Side-chain changes in a minibinder against a rhodanese domain-containing protein

The target is a rhodanese domain-containing protein from Calyptratae.

Target sequence: MFPFRLSFPFWILLLIVASWAFAQDTLLEDKNLATYEEVKDIPNHPEKYLIDVRSRELVEKDGVIPGSIIIPFMELEKALMMNDKEFNMKYGREKPPRDAVVIFSCLGGQYAQMGSDLARKHGWEKAKPYLGSWLEWSKREGLD

Starting binder sequence: SLESLLIDLLLNALFAGFQPFVEAMASNKNVSEEDKELIQKMMDAFDEIMAKRKKEKEEEAKQ

Co-folded model of the target and the binder:
């Protein structure tokens, strides 16, 4: 029996948090992730699409990454299942074709991953998250 | 600090429990549009809480 049972849970919690923090720092090197540099360069890549899954209210308050299609996460699956005409009528934008690179953003990255996973489930195999999302973008652009 | 790490662990655990609920409700055809808007507002609140916490940690690191 370990005589330090009370300290054992704290050490496990610290290791989990530390591992999670280090994983966040290294996610930018995963080829399934978009970086700030890739998002900045989107205007030069018409085959790439950017989807912001924040609420419209939050986007209006804080701002949006240029070129983003605003699709709150709660309506994302319905949007992905729309035909091209319905999508264009609702969002005013071209629906990304299935072979497009679709990059998802939100505020802090958690919902960007969820959006990417949902799009991949529906056939956008090149979907990926920008985990830095609005927090990183606004900081790097001097908007915060 | 240990308190800061414990707060972050709590927030991440709460989000980990909230995430599968959000995913289930987003794909559920029986969830009204009104209820989906409510859930989206809860997601917005979590986003703002996590963002505010990250900013607080950055300010603490400068001191």
């Amino acid at each position: 029996m370990f005589p330090f049972r009370l300290s054992f849970p704290f050490w496990i919690l610290l290791l989990i948090v530390a591992s999670w923090a280090f994983a966040q720092d290294t996610l930018l090197e995963d080829k399934n992730l978009a970086t700030y540099e890739e998002v900045k360069d989107i205007p030069n890549h018409p085959e790439k699409y950017l989807i912001d899954v924040r609420s419209r209210e939050l986007v209006e308050k804080d701002g949006v990454i240029p070129g983003s299609i605003i699709i709150p996460f709660m309506e994302l699956e319905k949007a992905l299942m729309m035909n091209d005409k319905e999508f264009n009528m609702k969002y005013g934008r071209e629906k990304p074709p299935r072979d497009a690179v679709v990059i998802f953003s939100c505020l802090g990255g958690q919902y960007a991953q969820m959006g990417s996973d949902l799009a991949r489930k529906h056939g956008w195999e090149k979907a990926k998250p920008y985990l830095g999302s609005w927090l990183e973008w606004s900081k790097r652009e001097g908007l915060d | 600090s240990l308190e800061s790490l414990l707060i972050d662990l709590l927030l991440n655990a709460l989000f980990a429990g909230f995430q599968p609920f959000v995913e289930a409700m987003a794909s559920n055809k029986n969830v009204s549009e009104e209820d989906k808007e409510l859930i989206q507002k809860m997601m917005d609140a979590f986003d703002e809480i996590m963002a505010k916490r990250k900013k607080e940690k950055e300010e603490e690191a400068k001191q």

All structures and effects described here come from computation, and none has been measured in an experiment.

1. The first mutant applies V22->A/K36->W/E48->D to the starting binder, the initial baseline. V22 on helix 1 rests against target F73 and M114; on helix 2, K36 touches target M74 and E48 forms a salt bridge with target K61. The calculation disfavors the mutant. W36 reaches target M74 and E75, but A22 only grazes M74, and D48 trades the bridge for contact with target L107. The shortened side chains probably give up more than tryptophan adds.

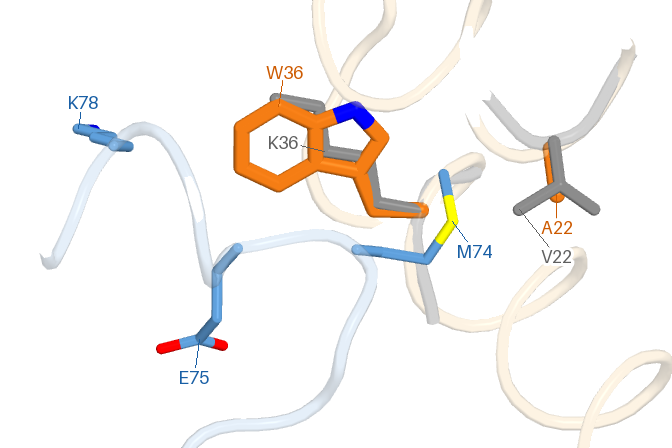
K36->W and V22->A near target M74, E75 and K78, with old side chains in gray, new ones in orange and target residues in blue. In every panel, a dashed line is a polar contact in that particular model; the text counts only contacts that most of the models share.

2. In L9->M/N12->V/D47->L, only D47 on helix 2 starts at the interface, against target L107 and Y111. Computed binding goes down. L47 keeps those neighbors and adds target Q110, while M9 and V12 make no lasting contact. Position 47 may prefer a polar group, although the other changes could affect the binder's fold.

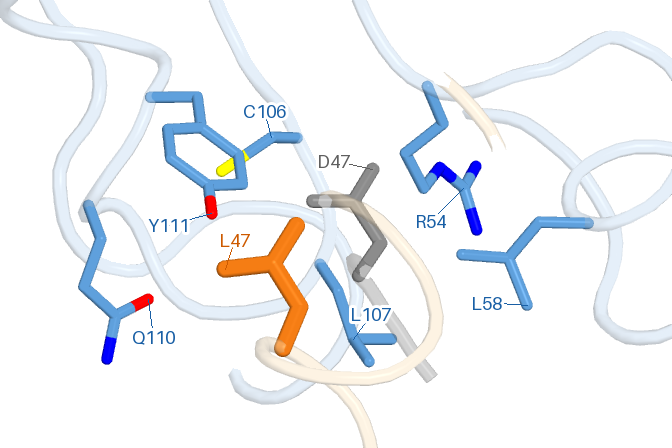
D47->L beside target L107, Q110 and Y111.

3. L2->A/S27->W/D47->E alters the noncontacting L2, the helix 1 residue S27, which grazes target E77, and D47, next to target L107 and Y111. This mutant underperforms in silico. W27 lies against target E77 and L118, and E47 hydrogen-bonds to the target backbone at L107 and G108. However, binder A26 loses target F73, suggesting that the added bulk disturbs nearby packing.

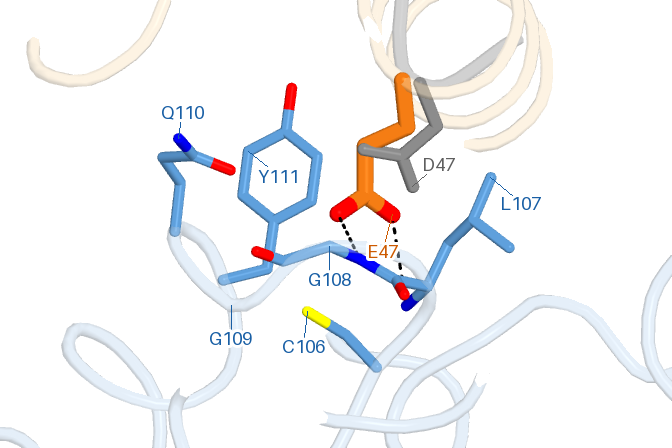
D47->E beside target L107, G108 and Y111.

4. Next comes E23->W/S27->T/F46->M. E23 on helix 1 touches target M114, while S27 and the helix 2 residue F46 only brush target E77 and Y111, respectively. The combination is predicted to boost binding and becomes the baseline. W23 spreads across target M114, D117 and L118, T27 settles against E77, and M46 remains marginal. Covering more nonpolar surface with an indole ring is a plausible source of the gain, though no change is tested alone.

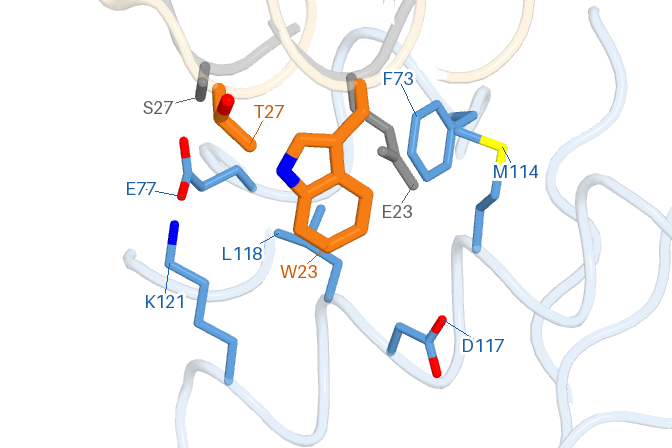
E23->W and S27->T with target E77, M114, D117 and L118.

5. Q19->F/K41->S/D47->E replaces Q19 on helix 1, which hydrogen-bonds to target Q110 and touches M114, along with the noncontacting K41 and D47 beside target L107 and Y111. The prediction is essentially unchanged, so the baseline stays. F19 lies against target Q110, Y111 and M114, and E47 again bonds to the target's loop backbone. These gains may only offset the lost glutamine bond and binder F15's lost contact with Q110.

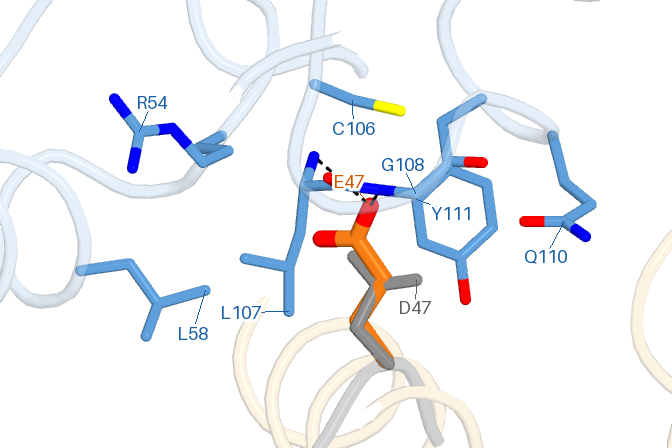
D47->E among target C106, L107, G108 and Y111.

6. E3->K/F15->Q/G17->P falls entirely on helix 1. F15 touches target Q110, whereas E3 and G17 have no regular partner. Computed binding holds level, and the changes are dropped. Q15 keeps the contact with Q110 and adds a hydrogen bond, while K3 and P17 stay off the target. An aromatic ring seems dispensable at position 15.

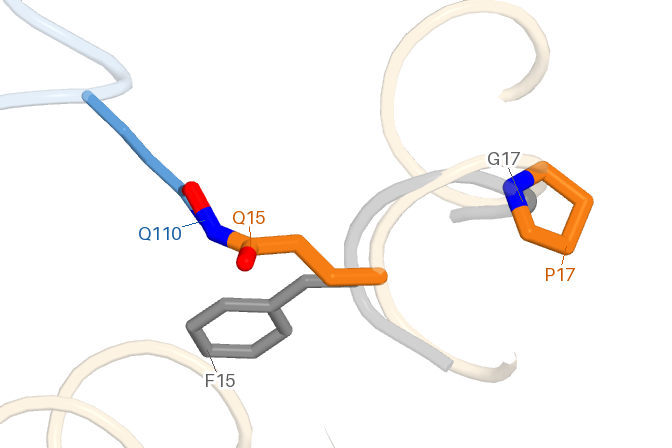
F15->Q and G17->P with target Q110.

7. F15->N/Q19->Y/I39->Y affects F15 at target Q110, Q19 at target Q110 and M114, and I39 on helix 2 at target M74. The mutant roughly ties with the baseline in silico and is not kept. N15 takes over hydrogen bonding to Q110, and each tyrosine retains its predecessor's neighbors. The larger rings apparently fit without adding much.

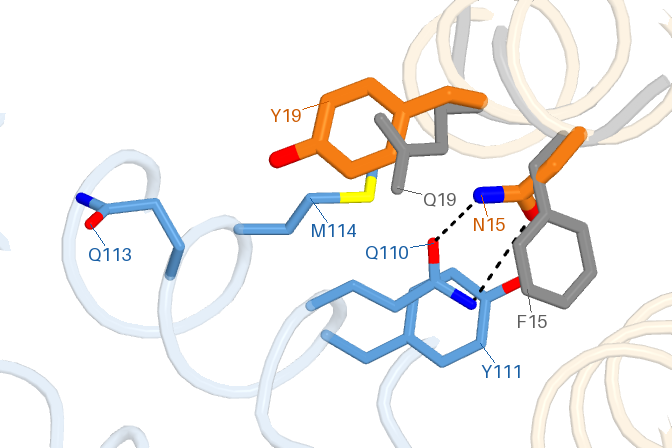
Q19->Y and F15->N near target Q110, Y111 and M114.

8. In A26->E/D47->W/A51->V, the original A26 on helix 1 sits against target F73 and M74, D47 against target L107 and Y111, and A51 on helix 2 against target L107 and L135. The calculation strongly disfavors this set. E26 bonds to the target backbone at L76 and E77 but brings its charge close to the E77 carboxylate. W47 loses Y111, and V51 loses L107. Charge repulsion and poorer packing probably both contribute.

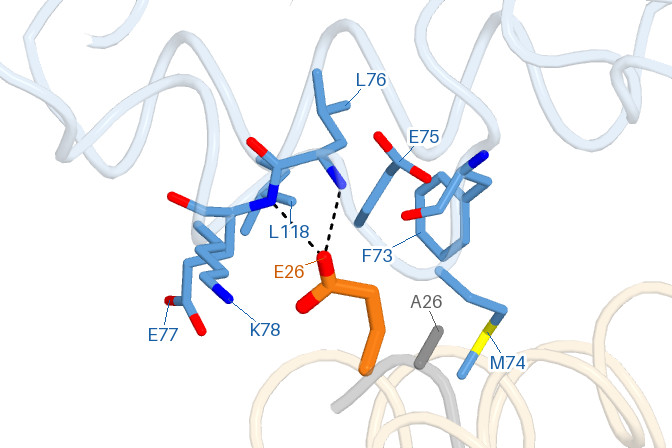
A26->E among target F73, M74, L76 and E77.

9. A26->G/I39->H/Q40->E changes residues that all touch target M74. A26 also meets target F73, and Q40 on helix 2 hydrogen-bonds to the target backbone at V53, F73 and M74. Computed binding falls steeply. H39 still reaches M74, but G26 hardly meets the target, and E40 retains only contact with target S55. Glutamate lacks the amide's hydrogen-bond donor, which may unravel the backbone bonds, while glycine removes packing and tends to destabilize helices.

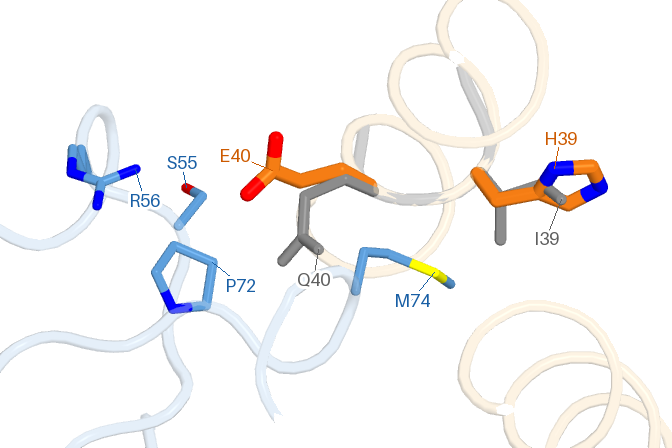
Q40->E and I39->H near target S55, P72 and M74.

10. Q19->L/A26->R/M43->I replaces Q19 at target Q110 and M114, A26 at target F73 and M74, and M43 on helix 2, which spans target F73, M74 and Y111. The mutant comes out far behind in the prediction. L19 loses the bond to Q110 but touches target W20, Y111 and M114, and I43 keeps the same partners. R26 forms a salt bridge with target E77, yet leaves F73 and M74 and approaches the like-charged target K121. The bridge seems a poor substitute for alanine's close fit.

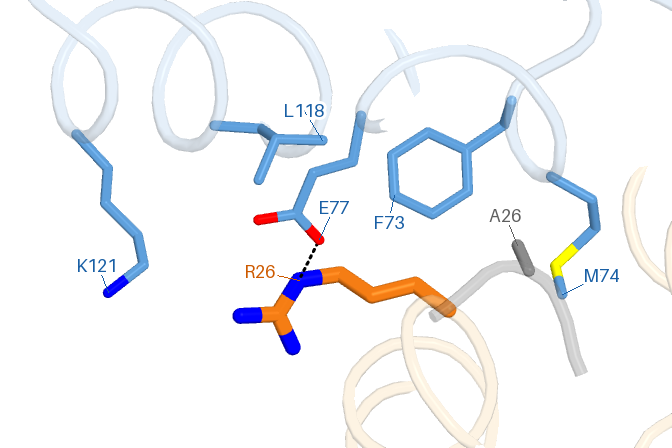
A26->R with target F73, M74, E77, L118 and K121.

11. M25->F/A26->S/M46->L combines a change at A26, against target F73 and M74, with changes at M25 and M46, which skim target M74 and Y111, respectively. It is predicted to diminish binding. All three positions keep their contacts, and although binder D44 loses target L58, the contacts offer no clear explanation. A hydroxyl at position 26 may be unwelcome against nonpolar surface.

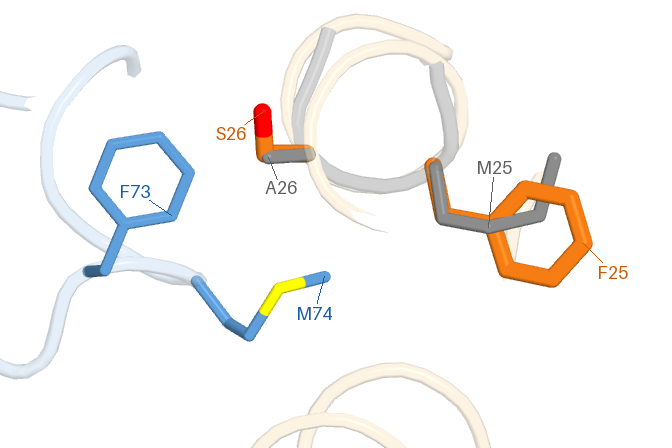
A26->S and M25->F beside target F73 and M74.

12. In F15->H/T27->N/D44->Y, F15 starts on target Q110 and T27 on target E77, while D44 on helix 2 hydrogen-bonds to target S55 and touches L58, near the acidic E57. The mutant underperforms badly in silico. H15 stays on Q110, N27 switches to a hydrogen bond with target K121, and Y44 bonds to target K61 instead of S55. The short aspartate's bond may matter more than relief from charge repulsion.

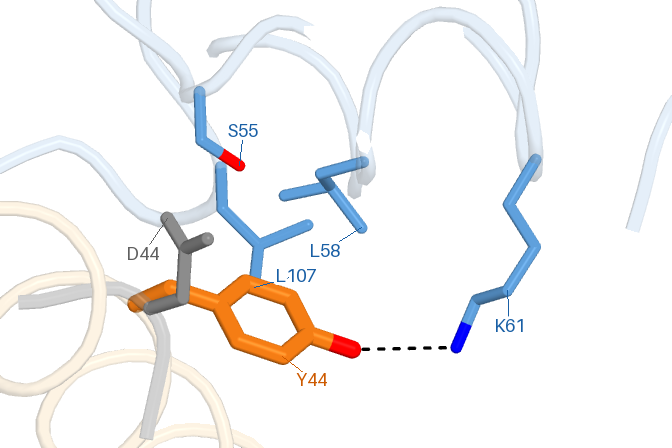
D44->Y near target S55, L58 and K61.

13. F15->Q/K36->R/I39->V alters F15, against target Q110, and K36 and I39, both against target M74. The calculation favors this mutant, which becomes the baseline. All three positions keep their partners, and R36 adds a hydrogen bond to the M74 backbone. That bond is a plausible reason, since F15->Q also appears in the neutral mutant 6, but the effects of arginine and valine cannot be separated.

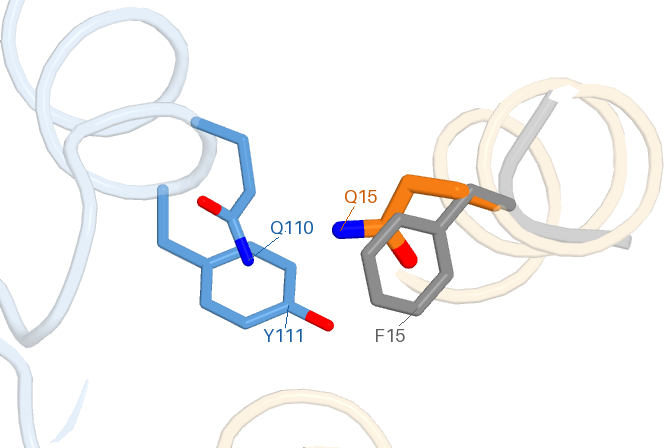
F15->Q beside target Q110 and Y111.

14. Of the helix 1 residues in S4->T/I7->K/Q19->L, only Q19 meets the target, at M114. Computed binding stays about the same, and the baseline is retained. L19 adds contact with target Q110 and Y111, while T4 and K7 remain outside the interface. As in mutants 5 and 7, more packing at position 19 appears to bring little.

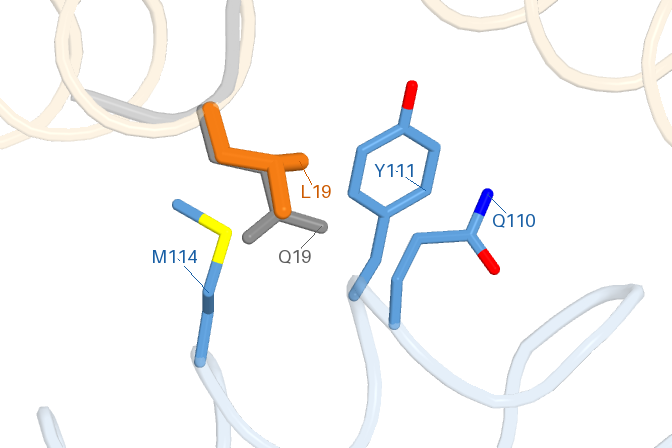
Q19->L with target Q110, Y111 and M114.

15. Q19->L/T27->K/V39->I changes residues resting on target M114, E77 and M74, respectively. The result comes out behind in the prediction. L19 adds target Y111 and I39 keeps M74, but K27 only skims target E77 and K121, forming no salt bridge. Because Q19->L is tolerated in mutant 14, the loss of threonine's packing or the return to isoleucine is the likelier cause.

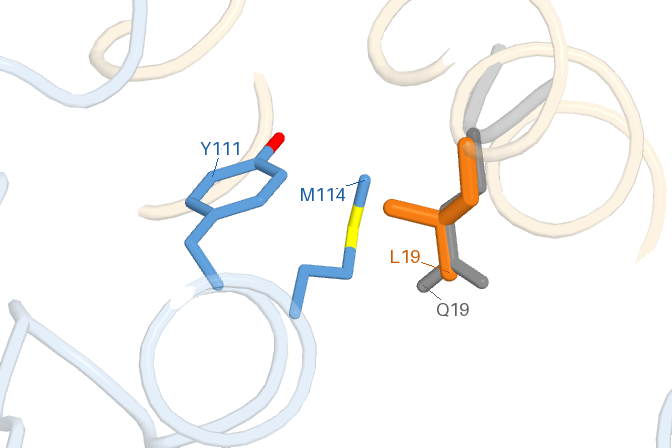
Q19->L beside target Y111 and M114.

16. A26->E/M43->P/E48->D replaces A26 and M43, which share target F73 and M74, and E48, which touches target L58 and pairs with K61. Computed binding drops sharply. The binder shifts on the target: E26, P43 and V22 all lose F73, V22 and W23 lose target M114, and D48 makes no salt bridge. Proline probably distorts helix 2, though both other changes also occur in earlier disfavored mutants.

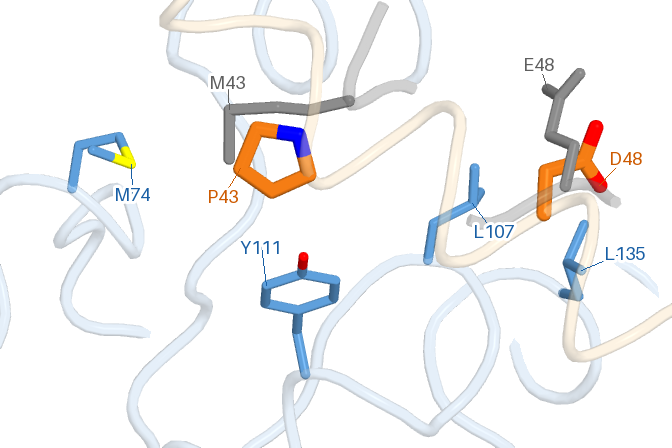
M43->P and E48->D with target M74, L107 and Y111.

17. In Q19->L/D47->R/A51->M, Q19 starts on target M114 and A51 on target L135, while D47 touches target L107 and Y111 and hydrogen-bonds to Q110. The set is disfavored by the calculation. L19 and M51 broaden their contacts, but R47 keeps only L107, and binder E48 loses its bridge to target K61. A long cationic side chain seems ill-suited to the aspartate's site.

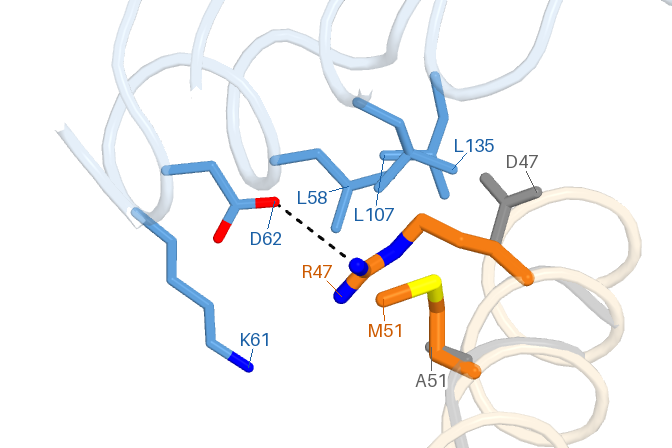
D47->R and A51->M near target K61, L107 and L135.

18. R36->M/M46->R/E48->H replaces R36, bonded to the target M74 backbone, M46, at the fringe of target Y111, and E48, against target L58 and K61. These changes are predicted to diminish binding. M36 touches M74 without the hydrogen bond, R46 stays peripheral, and H48 has no lasting contact. The lost polar interactions probably outweigh a new bond from binder Q15 to target Y111.

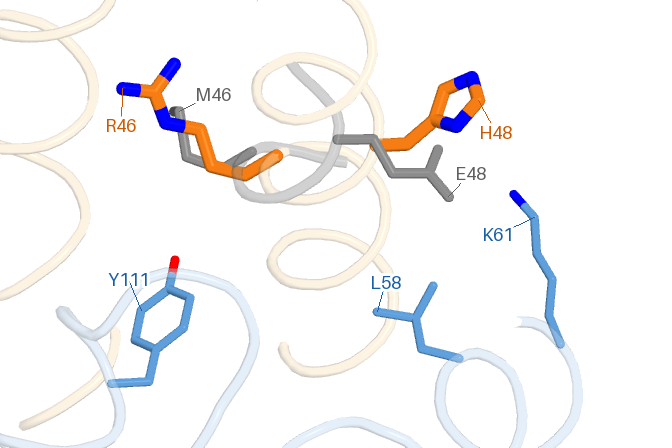
E48->H and M46->R with target L58, K61 and Y111.

The best design overall is mutant 13, which carries F15->Q/E23->W/S27->T/K36->R/I39->V/F46->M. It comes out far ahead of the starting binder in the prediction, and its interface is modelled with confidence.

Final binder sequence: SLESLLIDLLLNALQAGFQPFVWAMATNKNVSEEDRELVQKMMDAMDEIMAKRKKEKEEEAKQ

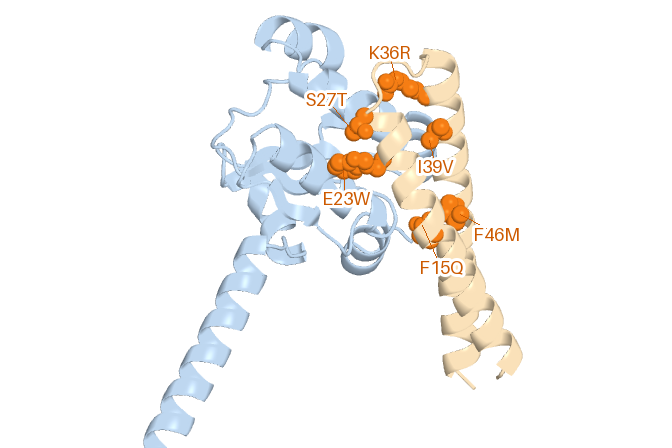
The final complex, with the target in pale blue, the binder in pale orange and side chains that differ from the start as orange spheres.

The predictions favor a binder that covers the nonpolar surface of target F73, M74, Y111, M114 and L118, using valine at position 22, tryptophan at 23, a small alanine at 26 and methionine at 43. Compact side chains flank this core, with threonine at 27 and valine at 39. The favored polar groups are glutamine at 40 and arginine at 36 for the target backbone around M74, aspartate at 44 for target S55, an acidic residue at 47 beside target L107 and Y111, and glutamate at 48, long enough to reach target K61. Binder positions 15 and 19 accept varied side chains.

Because the changes come in groups, these preferences are inferences. They argue against replacing alanine at 26, placing an acid at 40 or proline at 43, putting tryptophan or lysine at 27, and exchanging the acids at 44 and 47 for bulky neutral or basic residues. Shortening the side chains at 22 and 48 also accompanies lower computed binding.